The binder covers a mostly helical surface of a PTS EIIA type-4 domain-containing protein from Bacillota, where leucines and aromatic rings lie among charged side chains, beside a short loop.

Target sequence: MISLLLLSHGSFADGVKQSLNRFYGESVQIDACCLLNEDDPKHFCDRILQIYRLNQPFEGMLILTDLEDGITTDCAAHVAKLFGDVRVVTGLNLKMALEACALRGELDLNTLARRIAHDAAASIRILP

Starting minibinder, 91 residues: NHHHFRGENKDEIIEEIAEVMREEFGVKELNAEGLKELIKNASEEQIEEFLERLEELYDERKKDKKKKSDDSEDEAYELLAELFELVFENQ

A model of the two together, with the target as the first chain:
Amino acid sequence: MISLLLLSHGSFADGVKQSLNRFYGESVQIDACCLLNEDDPKHFCDRILQIYRLNQPFEGMLILTDLEDGITTDCAAHVAKLFGDVRVVTGLNLKMALEACALRGELDLNTLARRIAHDAAASIRILP
Amino acid sequence: NHHHFRGENKDEIIEEIAEVMREEFGVKELNAEGLKELIKNASEEQIEEFLERLEELYDERKKDKKKKSDDSEDEAYELLAELFELVFENQ
């Protein structure tokens, strides 16, 4: 099973995790780290490394970040470069998180990352 | 016995560091290219200090593997966390 880590500026990652709990009917077993205005970027990276260490994933870690660029994605990218079993997908939305939760027990890390990145982007449509 | 880093330049030394951390300390997925990128602005003195600490951990582990196994793995990750200071020192 692939471990999931949500990163955001502010409480967005916590909010996504809360929304996931409503779909699954109970607490979803995923990690979320929210960067606060006062947080030091180095300490934020340390928290991600600690999560990686503590959850030493049997099949890897997928990090979902809120923005294409910025401190959350920079820290995630540093960790992903350090470890061959870490991947990052940016542009977190609820569809991305839902699909990651549904497929993380069935797909390998690279396939999961490609699938959710594609499907999350494709889910964004203008209606009518 | 004592592990001696044999690299002649920064890149070769970094690859040896990654191998020791993977093989002896259980940091199995550590990528040498990623480590090189993370510390690309580190001075030779900073890299040498990192090496000395890693060699100390290695020597302690070899003397009493049973007693040191959990502590030495935690210490290896603490060394990696210190590398983030190098990334952000010039900001």

The binder's fourth helix lies across target K42, C45, L49, R53 and H78, while a loop and its second helix meet target K81 through D85. All structures and binding effects here are computed, and none has been tested by experiment.

Each mutant is built on the reference, the best design so far, and compared with it. Residues belong to the binder unless marked as the target's.

## Mutant 1

What does E29Q/A81V/V87A do to binding?

Prediction: It weakens binding. Q29 removes a negative charge near target D85, and V81 meets target D46. However, the smaller A87 nearly loses target H78, and F88 leaves target P41 and K42. These losses may outweigh the gains, and the starting design remains the reference.

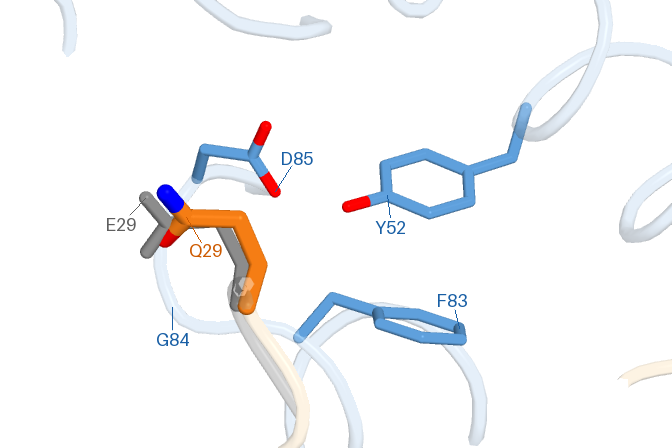
E29Q near target G84 and D85, with the old side chain gray, the new one orange and target residues blue. Each close-up shows one of several predicted models, with close polar atoms joined by dashes; the text follows the consensus of the predictions, so the two can differ.

## Mutant 2

Does L30T/D74E/V87A improve recognition of the target?

Prediction: No, recognition worsens greatly, and no reliable bound arrangement emerges. In the reference, L30 rests on target L82, D74 pairs with target R53, and V87 meets target H78. Shrinking two hydrophobic side chains may matter more than lengthening the acid.

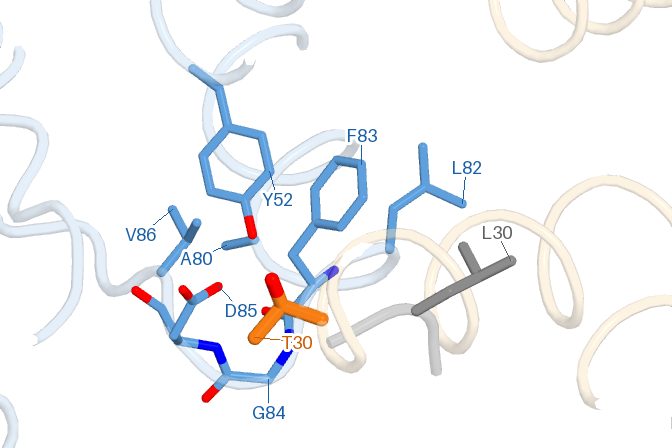
L30T, overlaid on the reference pose, near target L82 and F83.

## Mutant 3

Does E29R/L30N/E73D affect how the binder binds?

Prediction: It seems to: binding weakens sharply, leaving the binder's placement uncertain. Arginine could in principle complement target D85, and E73 has no steady contact to lose. Suspicion therefore falls on N30, a polar replacement for the leucine against target L82.

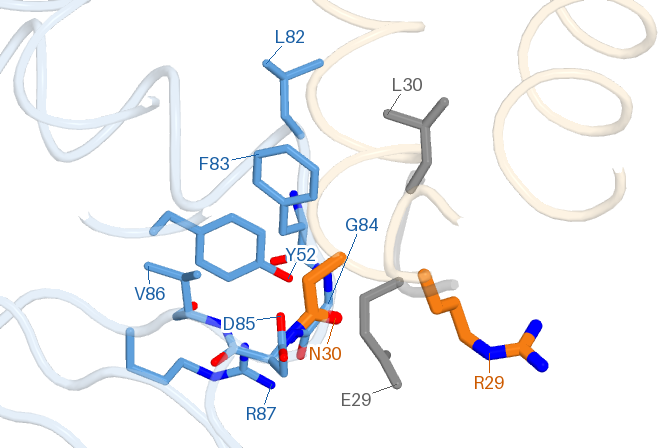
E29R/L30N, overlaid on the reference pose, near target L82 and D85.

## Mutant 4

What does E29Y/Y77W/V87T do to binding?

Prediction: It strengthens binding. Y29 keeps the backbone hydrogen bond to target G84 and lies against target D85 without a repelling charge. W77 gives up target L49 but sets a broader ring against target Y52, R53 and F83, while T87 still meets target H78. Charge relief and aromatic packing may both help, though no swap is tested alone. All three carry forward into the new reference.

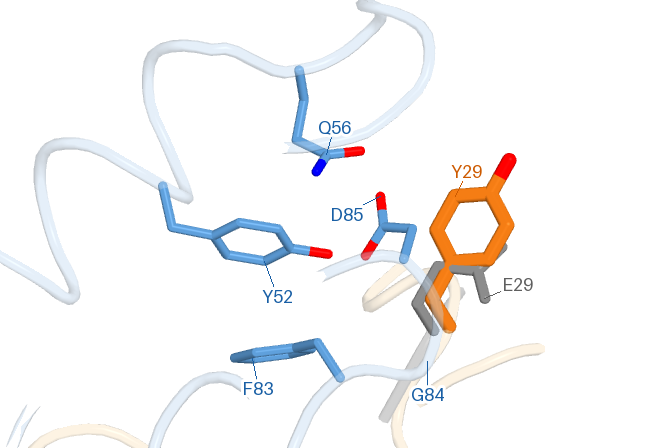
E29Y beside target F83, G84 and D85.

## Mutant 5

Does K28A/A81V/F84R improve recognition?

Prediction: No, recognition is far worse, with no dependable complex. K28 and A81 only graze the target, whereas F84 sits among target C45, L49, H78 and V79. Putting a charge into that largely nonpolar patch is the likeliest problem.

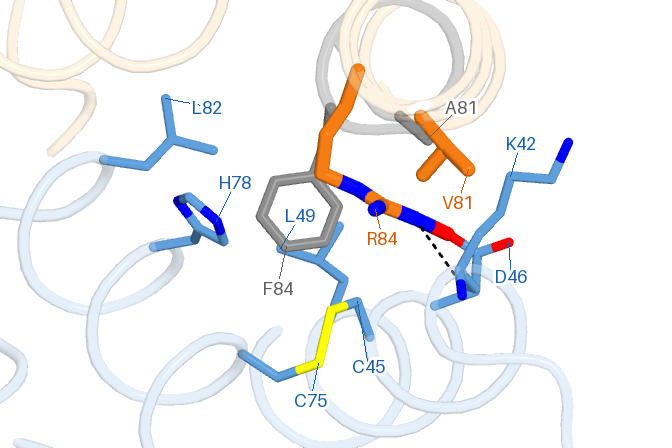
F84R and A81V near target C45, L49 and H78.

## Mutant 6

Does K28P/W77I/A81M make a difference to binding?

Prediction: It seems to: binding is much weaker, and no clear docking position emerges. Isoleucine probably cannot cover target Y52, R53 and F83 as W77 does, and proline may constrain the binder's loop. The effect of M81 cannot be separated from theirs.

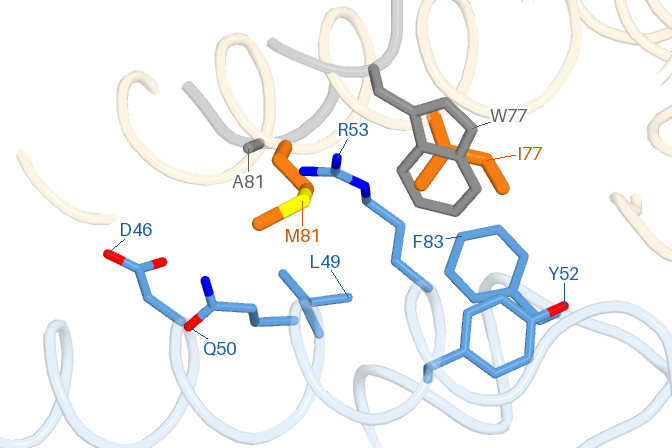
W77I and A81M near target L49, Y52, R53 and F83.

## Mutant 7

What does Y29W/E33L/F88M do to binding?

Prediction: It weakens binding severely, leaving the new contacts unknown. The mutant enlarges the ring beside target D85, removes an acid near target K81, and loses the ring against target K42, C45, C75 and H78. Any of these could contribute.

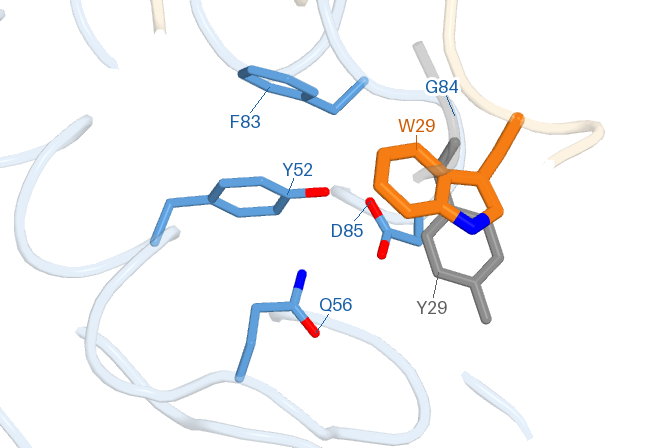
Y29W near target F83, G84 and D85.

## Mutant 8

Does Y29G/W77I/F84M give better recognition?

Prediction: No, recognition falls steeply. G29 loses the hydrogen bond to target G84, perhaps because glycine loosens the loop. I77 meets target L49 instead of target Y52, R53 and F83, and L80 leaves target L82 and F83. M84 retains most of phenylalanine's partners, suggesting that more of the damage lies elsewhere.

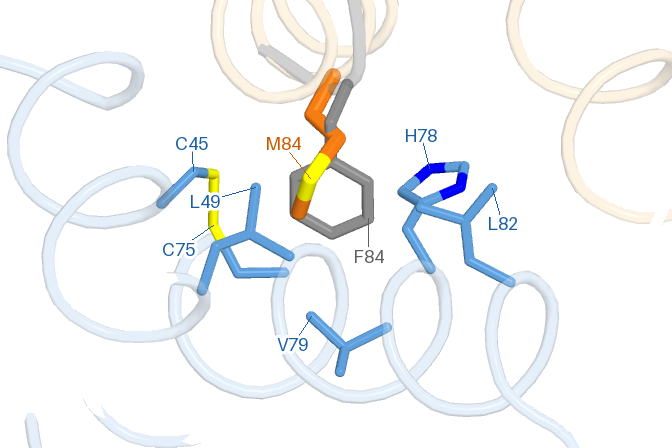
F84M, with the reference overlaid on the new pose, near target C45, L49 and H78.

## Mutant 9

Does K28I/E37Y/W77M affect binding?

Prediction: Apparently so: binding weakens greatly, and the binder cannot be placed reliably. Y37 removes a negative charge beside target K81. Flexible methionine may also be a poor substitute for the flat W77 ring against target Y52, R53 and F83.

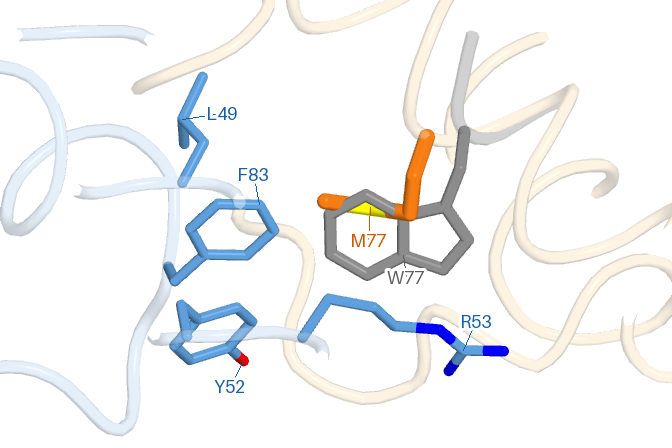
W77M near target Y52, R53 and F83.

## Mutant 10

What happens to binding with L30Y/F84L/F88I?

Prediction: It becomes much weaker. Y30 still meets target L82, but L84 trades target C45 and V79 for that same leucine. I88 loses target K42, and T87 leaves target H78. Hydrophobicity alone seems insufficient here, and the phenylalanines' size and shape may matter.

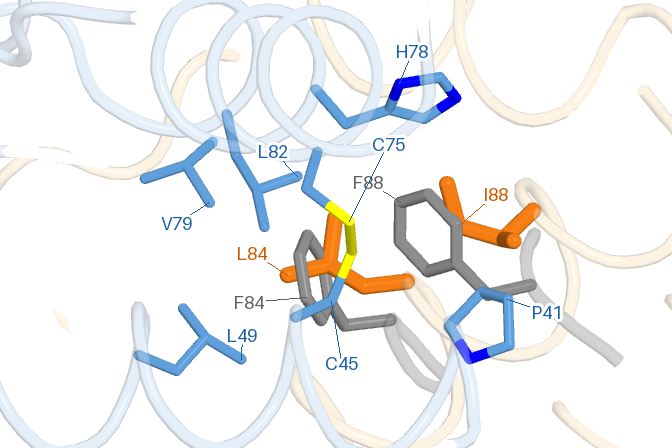
F84L and F88I near target C45, L49, C75 and H78.

## Mutant 11

Does L38W/A81F/F88V improve recognition?

Prediction: No, recognition worsens. W38 extends from target L82 to target L49, H78 and V79, and F81 gains target L49, Q50 and R53. Yet V88 keeps only target K42, F84 leaves target C45, and L80 loses its packing. The added bulk may displace useful contacts.

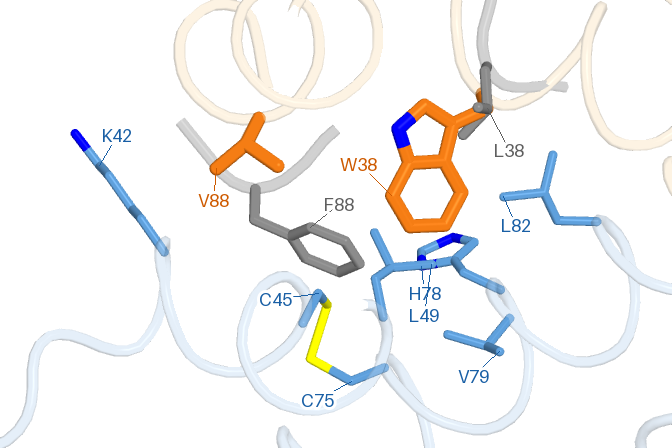
L38W and F88V near target K42, L49, H78 and L82.

## Mutant 12

Does W77I/E85D/F88L change how well the binder binds?

Prediction: It seems to: binding drops sharply. I77 keeps only target R53, and L88 loses target C75 and H78. The shorter D85 no longer rests on target K42 but stays near acidic target D46, so packing shrinks while a likely repulsion persists.

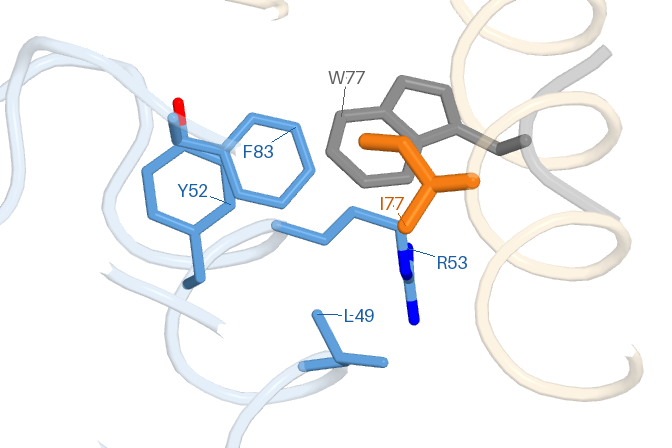
W77I near target Y52, R53 and F83.

## Mutant 13

What does L80D/E85D/E89K do to binding?

Prediction: It weakens binding. D80 abandons target L82 and F83 for a salt bridge to target R53, while D74 loses its own bridge and W77 leaves target Y52 and F83. Likewise, D85 pairs with target K42 as K89 lets go. The new bridges appear merely to replace old ones, at a cost in nonpolar packing.

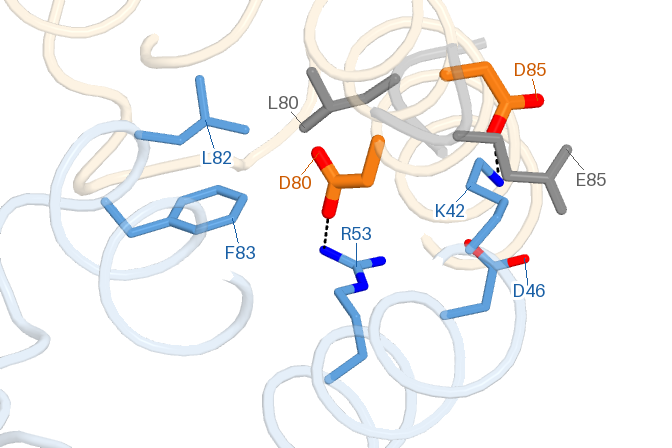
E85D and L80D near target K42, R53, L82 and F83.

## Mutant 14

Is the target better recognized with Y29I/L30I/E85D?

Prediction: No, recognition is much poorer. I29 still touches target D85 but loses the backbone hydrogen bond to target G84. I30 keeps target L82, and binder D85 keeps target K42. Adjacent isoleucines, which branch close to the backbone, may distort the loop.

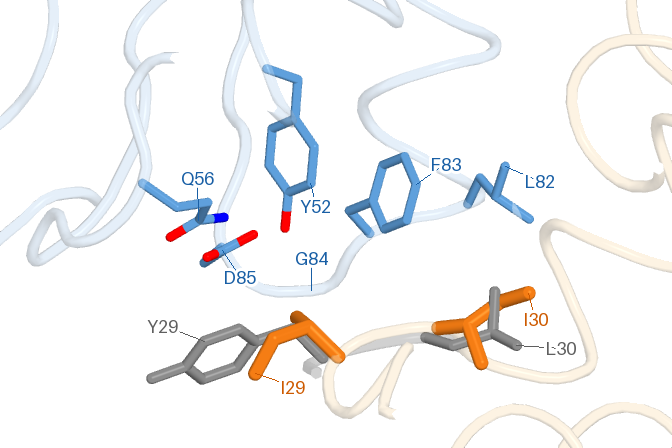
Y29I and L30I near target L82, G84 and D85.

## Mutant 15

Does L30V/W77F/F88L affect binding?

Prediction: It seems to: binding weakens. F77 preserves tryptophan's partners, and V30 touches target F83 as well as target L82. However, L88 retains only target C45, and T87 leaves target H78, pointing to a looser fit at the end of the binder's helix.

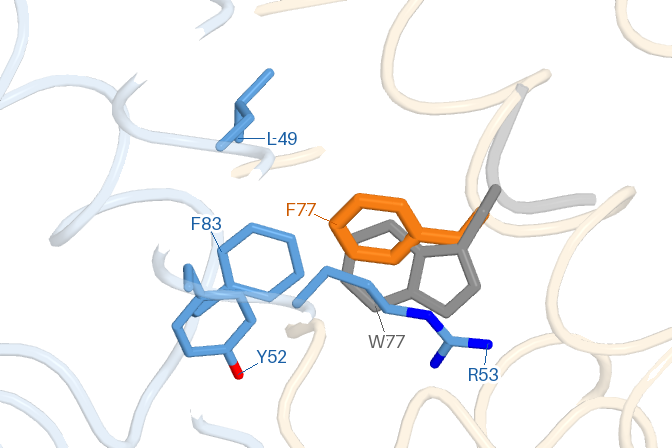
W77F beside target Y52, R53 and F83.

## Mutant 16

What does K28M/E37G/T87D do to binding?

Prediction: It weakens binding greatly. M28 has no steady partner, G37 loses target K81, and D87 only brushes target H78. These modest losses do not fully explain the drop, though glycine and aspartate may also destabilize their helices.

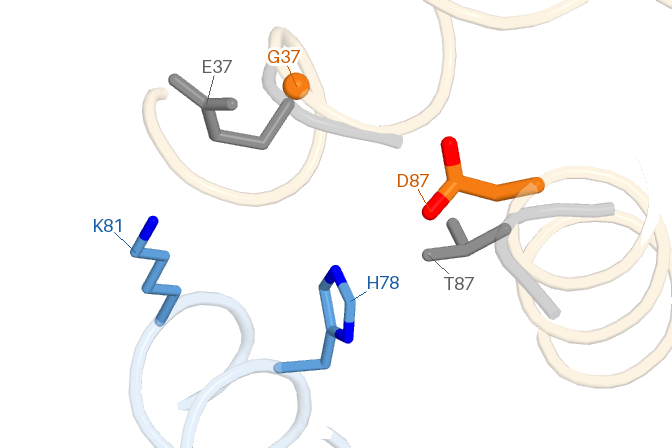
T87D and E37G near target H78 and K81.

## Mutant 17

Does V27L/E73F/A81M improve recognition?

Prediction: Yes, recognition improves. M81 settles against target L49, which alanine scarcely reaches, and W77 now meets it too. F88 gains target P41, although a few contacts elsewhere lapse. L27 has no steady partner and F73 only skims target R53, so better coverage of the nonpolar target L49 is a plausible but unproven cause. All three swaps join the reference.

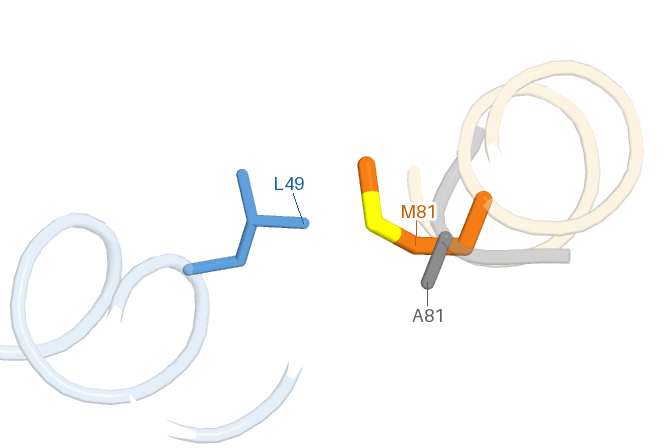
A81M beside target L49.

## Mutant 18

Does K28P/W77I/L80S alter binding?

Prediction: It appears to: binding is far weaker. Position 28 still has no steady contact, but I77 loses target L49, Y52 and F83, and small, polar S80 gives up leucine's packing on target L82 and F83. The bridge from D74 to target R53 also breaks. Much of the target's hydrophobic patch is probably left poorly covered.

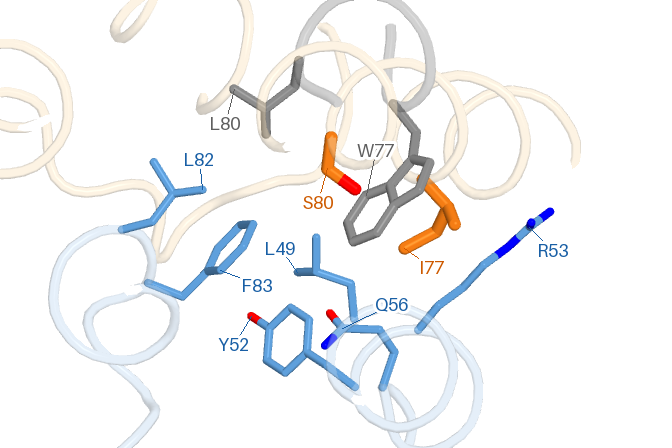
W77I and L80S near target L49, Y52, L82 and F83.

## Mutant 19

What does E37N/E85V/F88D do to binding?

Prediction: It weakens binding severely. N37 hardly reaches target K81, V85 loses the salt bridge to target K42, and D88 gives up the ring's contacts with target P41, K42 and C45. Charge pairing and nonpolar packing probably both suffer.

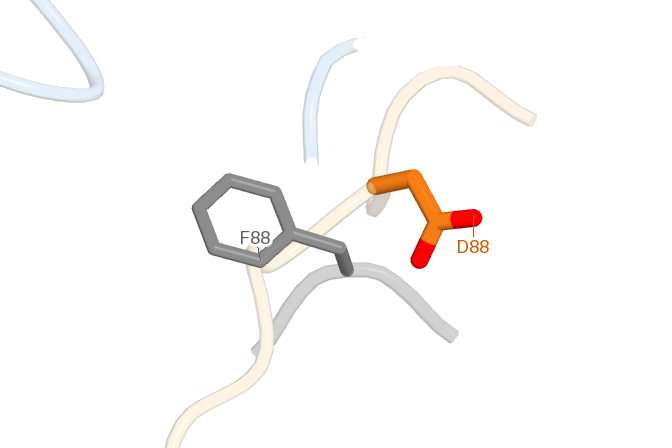
F88D, with the reference overlaid on the new pose and no target residue close enough to draw.

## The resulting design

The best design is mutant 17, which carries E29Y/Y77W/V87T plus V27L/E73F/A81M and is predicted to bind far better than the start.

Final sequence: NHHHFRGENKDEIIEEIAEVMREEFGLKYLNAEGLKELIKNASEEQIEEFLERLEELYDERKKDKKKKSDDSFDEAWELLMELFELTFENQ

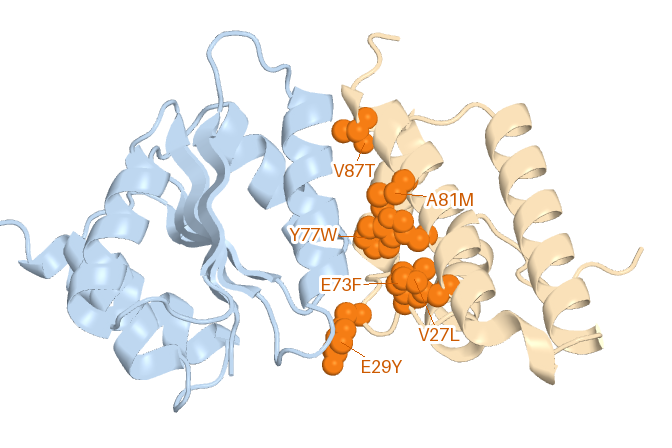
The final complex, with the target pale blue, the binder pale orange and side chains that differ from the start as orange spheres.

The predictions favor a helix with a broad hydrophobic face: W77 against target L49, Y52, R53 and F83, L80 against target L82 and F83, and phenylalanines at 84 and 88 around target C45. Methionine at 81 adds contact with target L49. Alongside, they favor L30 and L38 on target L82, an uncharged tyrosine at 29, and loop backbone hydrogen bonds from Y29 and N31 to target G84 and L82. At the edges, the acids E37, D74 and E85 complement target K81, R53 and K42.

Because the swaps come in groups, rules for single positions remain inferences. Still, the predictions argue against trading the rings at 77, 84 and 88 for nonaromatic side chains, replacing the leucines at 30 and 80, stripping the edge acids, or adding bulk at the expense of existing packing.